# Editing an antibody Fv against TDRD12

The target is the putative ATP-dependent RNA helicase TDRD12 from Bombyx mori.

Target sequence (residues named without a prefix): LSKPKICWSQNKNTVKLKILIAGIEDYKLKIEDRAVAFSANHCDVEYGFKLELYGVVDVNKSRHSNKGQYVLVTMTKLMCRNWLALT

Starting Fv (heavy chain H:, light chain L:, each numbered sequentially): VH: QVQLVQSGAEVKKPGASVKVSCKAFGYTFTGYYMHWVRQAPGQGLEWVGWINPYSGYTKYAQKFQGRVTMTRDTSISTAYMELSRLRSDDTAVYYCARWDDDWDFGAFDIWGQGTMVTVSS VL: DIQMTQSPSSVSASVGDRVTIACRASQDISSYLNWYQQRPGKAPQLLIYAASSLQSGVPSRFSGSGSGTDFTLTINSLQPEDFATYYCQQYDSFPYTFGGGTKLEIK

In silico complex, binder last:
């Protein structure tokens, strides 16, 4: 599996993850309490990763969408404080 | 001054092709995605597609797939949109627009003046 | 595709009035919503990005609000130059889509 480039940012309430694949048609994304998993087949390349997150997220208040130039994952933190790292 | 200047109006017959140009001024052309949006007379706005001017990568709205080609020439900071097998319902003003992106927010902050394409017998 | 529904389709108002234009998304788009103004015969111009952030150079009588599915554009103290059609546009999910527009006519 190829790992796509990712970048991330946060505030005290949220963590946002960009998965830098432009023009993707389909993908699968699963958010768990302390993990996020991604997979896609794009331009005949299989992409995938699983990240073990630094902190705990509220799955029910987390979302993702294909924004065209990238896939955005927005995760609501269970505890409102800054993480020292993504993972 | 940042601006986008488009080629002039075109009148075409059904079945023909049209190529519209969009020249960028006052900013780094390859640093922003260029989009094309059209507007039929008296109607709303419809997204046609984008091009990444740095790489040349394109993505088109499904209804235009197979009929539209977007290209660019970075040496003259110009984007192009070519639409083939024209039909009367392709009559519209075609705009190029720069997508200005700030992390997860973005908008069409600069638009060309529009190019009227009329398709009639 | 996310459908954007604007209401009303047109409105007639007097100079000095307060006008509110609604935009509804077919699904949650967070705050990924822009507003554009299009004066007759002109290209659209960006007014509001990120649902509520005023673009540079736009008069403060324009404001935007909302998140999720329901958004509004408000024009306080309507001026003659505000005669135009207004479009909302979502960019939460590709492909980007526009509302059908609201035509504002000044009496």

All structures and binding outcomes here are predictions, with no experimental measurements behind them.

1. What happens when L:Ser93 and L:Tyr96, both in CDR-L3, change to Trp? Computed binding stays about level, and neither edit is kept. L:Ser93 only grazes Ser65 and Asn66, whereas L:Trp93 lies against both and reaches Tyr27 and His64. L:Trp96 rests on Lys67 but loses the tyrosine's hydrogen bond to that residue's backbone. The wider contact brings no net predicted gain.

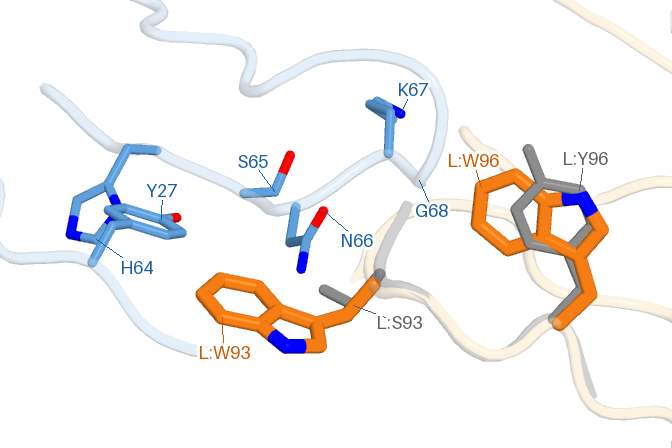
L:Ser93 to Trp and L:Tyr96 to Trp near Tyr27 and His64 through Gly68, with old side chains gray, new ones orange and target residues blue. Each close-up shows one of several predicted models, with close polar atoms joined by dashes; the text counts only contacts that most of the models share.

2. How do H:Tyr54 to Asn, H:Asp101 to Glu and L:Ala50 to Glu fare together? The predicted effect is neutral, so the starting design stands. In CDR-H3, the longer H:Glu101 hydrogen-bonds to Gln69 and Tyr70, which the aspartate hardly reaches. The other positions, in CDR-H2 and CDR-L2, make no lasting target contact before or after.

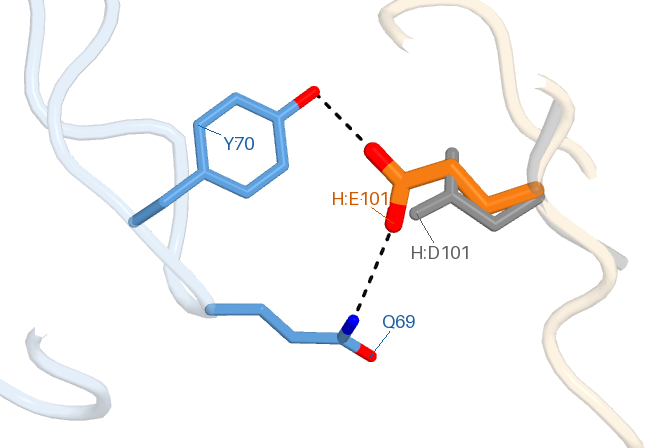
H:Asp101 to Glu beside Gln69 and Tyr70.

3. What comes of H:Tyr32 to His and H:Tyr33 to Trp in CDR-H1? Computed binding goes up, making this the best design so far. H:Tyr33 sits against Gln69, and the broader H:Trp33 covers Ala22 as well. H:Asp101 gains a hydrogen bond to Tyr70, while the H:Trp103 backbone loses its bonds to Lys18 and Tyr70. Neither residue at H:32 engages the target, so the larger ring is the likelier cause, though this trial does not separate the edits.

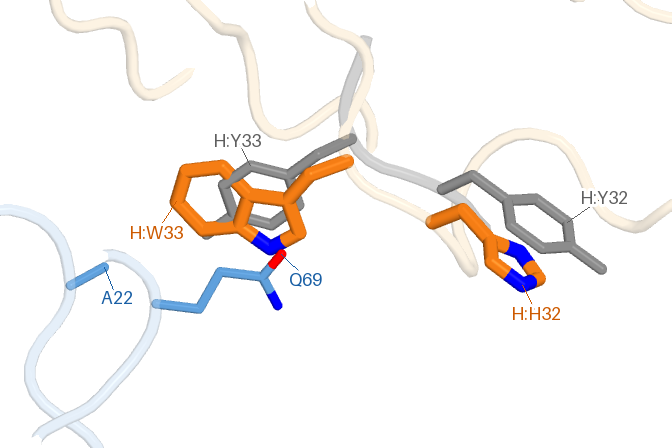
H:Tyr33 to Trp and H:Tyr32 to His, with Ala22 and Gln69.

4. What does the calculation make of H:Asp101 to Glu with L:Asp28 to Glu? It shows no real preference, and both are dropped. Each longer acid repeats the work of the shorter one: H:Glu101 hydrogen-bonds to Tyr70, and L:Glu28 in CDR-L1 bonds to Arg63 through its own backbone, which needs no extra side-chain length.

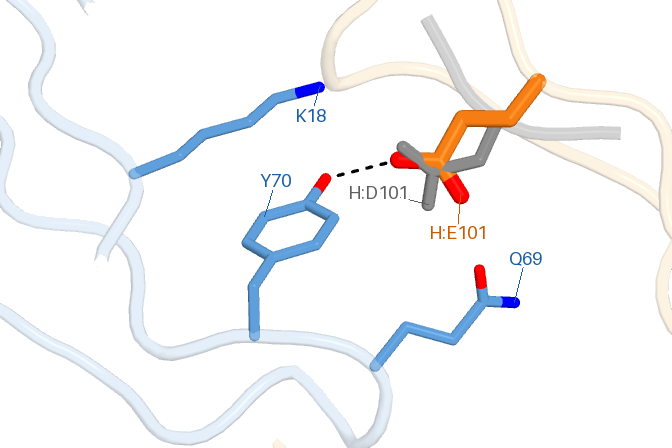
H:Asp101 to Glu among Lys18, Gln69 and Tyr70.

5. How does L:Ser93 to Trp do alone? Computed binding hardly moves, and the edit is set aside. The ring spreads over Tyr27, Ser65 and Asn66, well beyond the serine's reach. However, the L:Asp28 backbone loses its bond to Arg63 and H:Tyr57 leaves Gly23, which may offset the added contact.

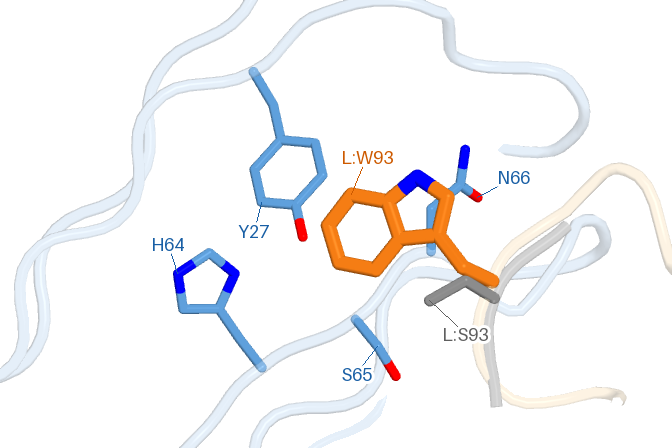
L:Ser93 to Trp beside Tyr27, His64, Ser65 and Asn66.

6. What if L:Ser93 to Trp comes with H:Ser55 to Glu and L:Ala51 to Ser? The set is expected to help slightly, and all three edits enter the best design so far. L:Trp93 again meets Tyr27, Ser65 and Asn66, and neighboring L:Asp92 gains a hydrogen bond to Ser65, though L:Asp28 again releases Arg63. H:55 in CDR-H2 and L:51 in CDR-L2 hold no target contact in either form, so their share is unclear.

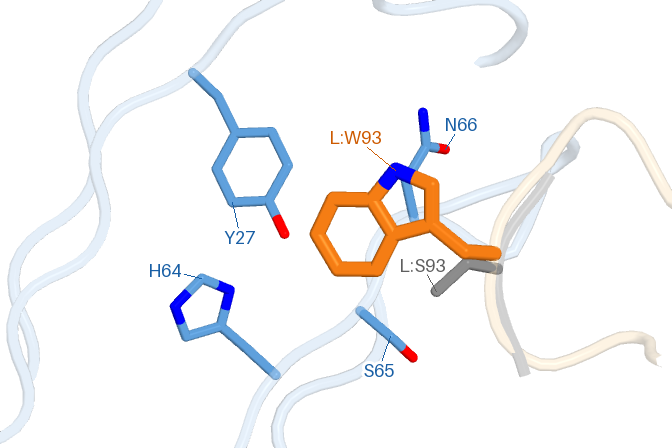
L:Ser93 to Trp, with Tyr27 and His64 through Asn66.

7. What does H:Asp101 to Glu do by itself? It is expected neither to help nor to hurt, and is not retained. Either acid leans on Tyr70 and hydrogen-bonds to it. Elsewhere, contacts are traded: H:Trp33 gains a hydrogen bond to Gln69, for example, while L:Asp92 loses a salt bridge to Lys67.

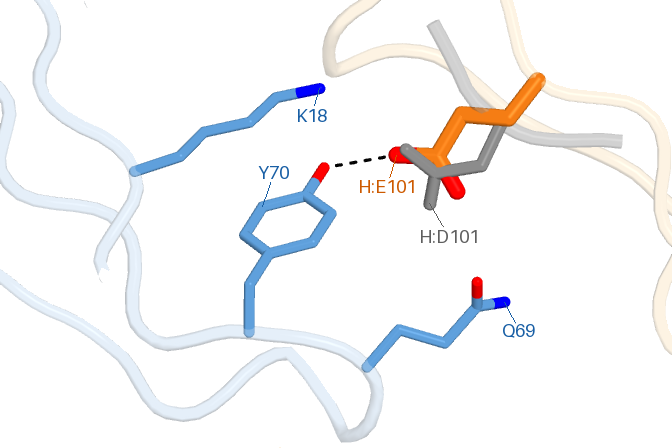
H:Asp101 to Glu near Lys18, Gln69 and Tyr70.

8. What follows from H:Tyr54 to Asn alone? Predicted binding is about the same, so the tyrosine stays. Neither side chain settles against the target, which suggests that this CDR-H2 position contributes little to the interface.

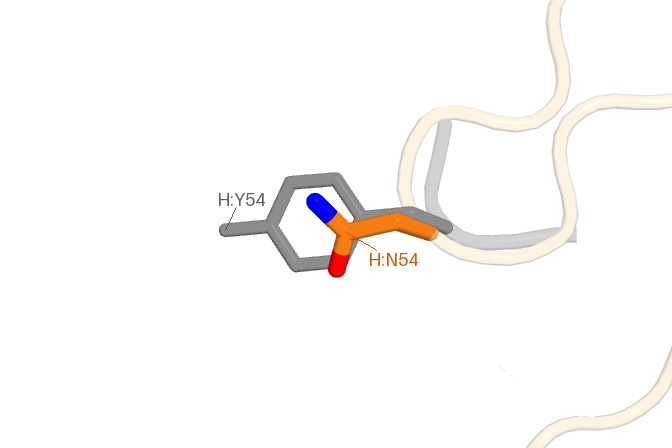
H:Tyr54 to Asn, with no target residue close enough to draw.

9. How does H:Asp100 to Ser combine with H:Asp101 to Glu? The predicted effect is slightly positive, and the pair joins the best design so far. H:100 has no stable target contact either way, and H:Glu101 keeps the aspartate's hold on Tyr70. Backbone hydrogen bonds return from H:Trp103 to Lys18 and from L:Asp28 to Arg63, and Leu72 now meets L:Tyr32 instead of H:Trp103. The edits may together adjust how CDR-H3 sits.

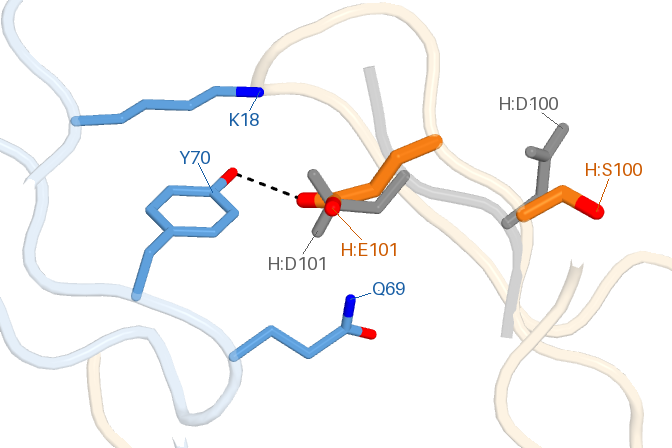
H:Asp100 to Ser and H:Asp101 to Glu, with Lys18, Gln69 and Tyr70.

10. What is the effect of H:Trp103 to His in CDR-H3? Computed binding holds roughly steady, and the edit is not adopted. The tryptophan lies across Cys7, Trp8, Ser9, Lys16 and Lys18 on the target's strands, whereas the smaller histidine keeps only a backbone hydrogen bond to Lys18. A new salt bridge between H:Glu101 and Lys18 may compensate for the lost surface.

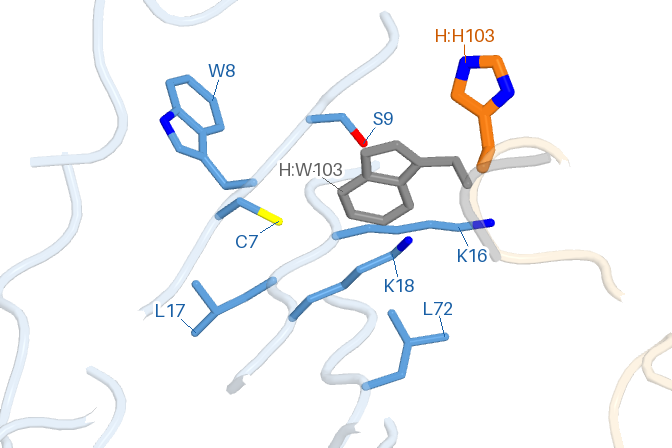
H:Trp103 to His beside Cys7 through Ser9, Lys16 through Lys18, and Leu72.

11. What about H:His32 back to Tyr, with H:Tyr54 to Asn and H:Ile110 to Val? The calculation is indifferent, and none is carried forward. These heavy-chain loop positions lack lasting target contacts before and after. That H:His32 can be reversed here supports H:Trp33 as the source of the predicted gain in trial 3.

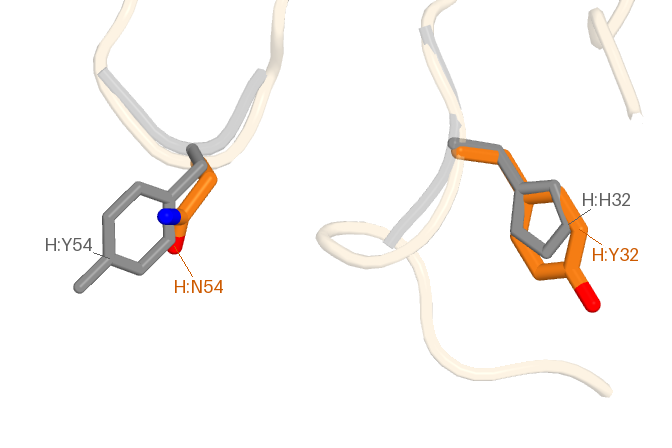
H:His32 to Tyr and H:Tyr54 to Asn, with no target residue near enough to show.

12. Where do H:Tyr54 to Asn, H:Ser100 back to Asp and L:Tyr96 to Trp lead? The combination is slightly disfavored by the calculation and is discarded. Neither heavy-chain position engages the target, and L:Trp96 preserves the hydrogen bond to the Lys67 backbone. The contacts do not explain the decline.

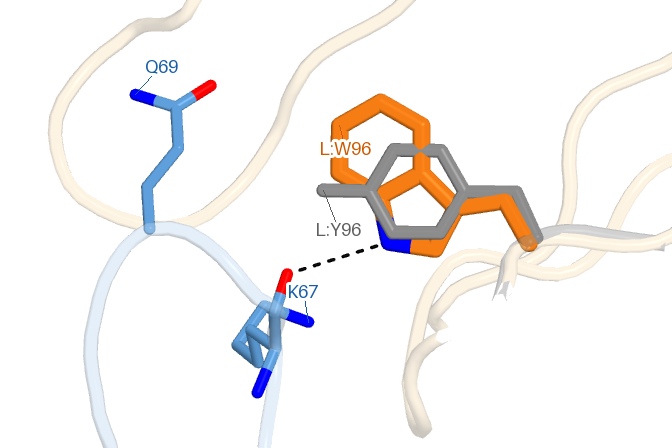
L:Tyr96 to Trp near Lys67 and Gln69.

13. What if H:Tyr54 to Asn and H:Ser100 to Asp come with L:Asp28 to Glu instead? The predicted effect is negligible, leaving the best design so far unchanged. L:Glu28 loses the backbone bond to Arg63 and merely brushes it, while the heavy-chain positions still hold no contact. The comparison casts suspicion on L:Trp96 in trial 12, although trial 1 tolerates it alongside L:Trp93.

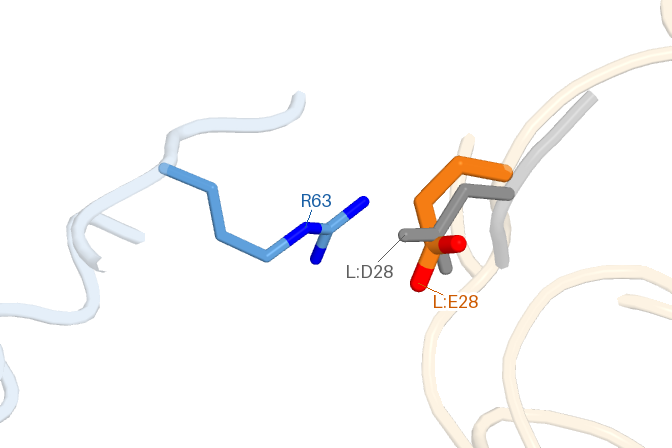
L:Asp28 to Glu beside Arg63.

14. How does H:Glu101 to Leu fare? Computed binding goes down, so the glutamate stays. It rests against Tyr70 and hydrogen-bonds to it, whereas leucine makes no lasting target contact. Since aspartate also forms that bond, the position appears to need a hydrogen-bond acceptor, which a hydrocarbon side chain cannot supply.

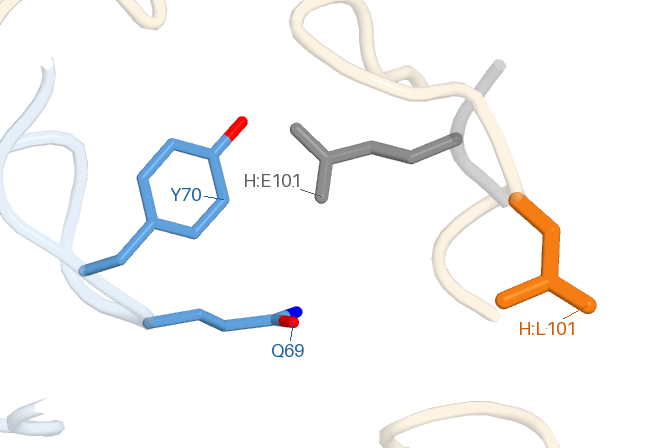
H:Glu101 to Leu, with Gln69 and Tyr70.

The best design overall comes from trial 9, and its predicted binding is far better than the start's. It carries H:Tyr32 to His, H:Tyr33 to Trp, H:Ser55 to Glu, H:Asp100 to Ser, H:Asp101 to Glu, L:Ala51 to Ser and L:Ser93 to Trp.

Final sequence: VH: QVQLVQSGAEVKKPGASVKVSCKAFGYTFTGHWMHWVRQAPGQGLEWVGWINPYEGYTKYAQKFQGRVTMTRDTSISTAYMELSRLRSDDTAVYYCARWSEDWDFGAFDIWGQGTMVTVSS VL: DIQMTQSPSSVSASVGDRVTIACRASQDISSYLNWYQQRPGKAPQLLIYASSSLQSGVPSRFSGSGSGTDFTLTINSLQPEDFATYYCQQYDWFPYTFGGGTKLEIK

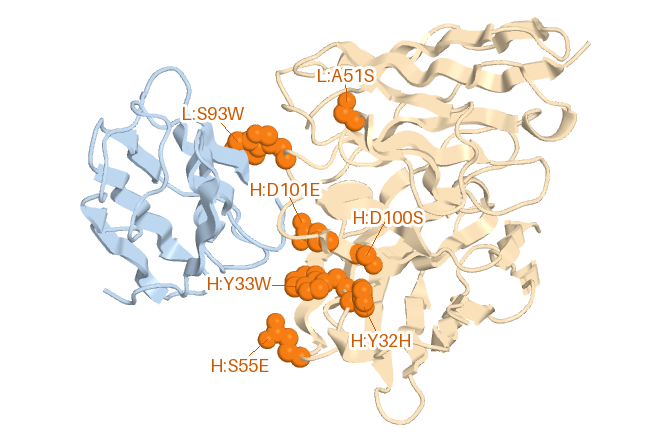
The final complex, with the target pale blue, the binder pale orange and side chains that differ from the start as orange spheres.

The predictions favor aromatic rings against the target's loops and charged partners for its charged residues. In the confidently modelled final interface, H:Trp33 covers Ala22 and Gln69, the best-supported gain, with H:Trp50 against Gly68 and Gln69 and H:Tyr57 against Ala22 and Gly23. An acid at H:101 holds Tyr70. H:Trp103 spans the strands, although histidine does about as well.

Salt bridges join H:Lys59 to Glu25, H:Asp104 to Lys16, and L:Asp92 to Arg63 and Lys67, though no trial edits these positions. CDR-L3 follows Ser65 through Lys67 with hydrogen bonds from L:Tyr91, L:Asp92, L:Phe94 and L:Tyr96. L:Trp93 extends the contact to Tyr27 but is favored only in combination.

The calculations argue against a nonpolar residue such as leucine at H:101 and, less firmly, against tryptophan at L:96. They give no reason to edit H:Tyr54 or lengthen L:Asp28.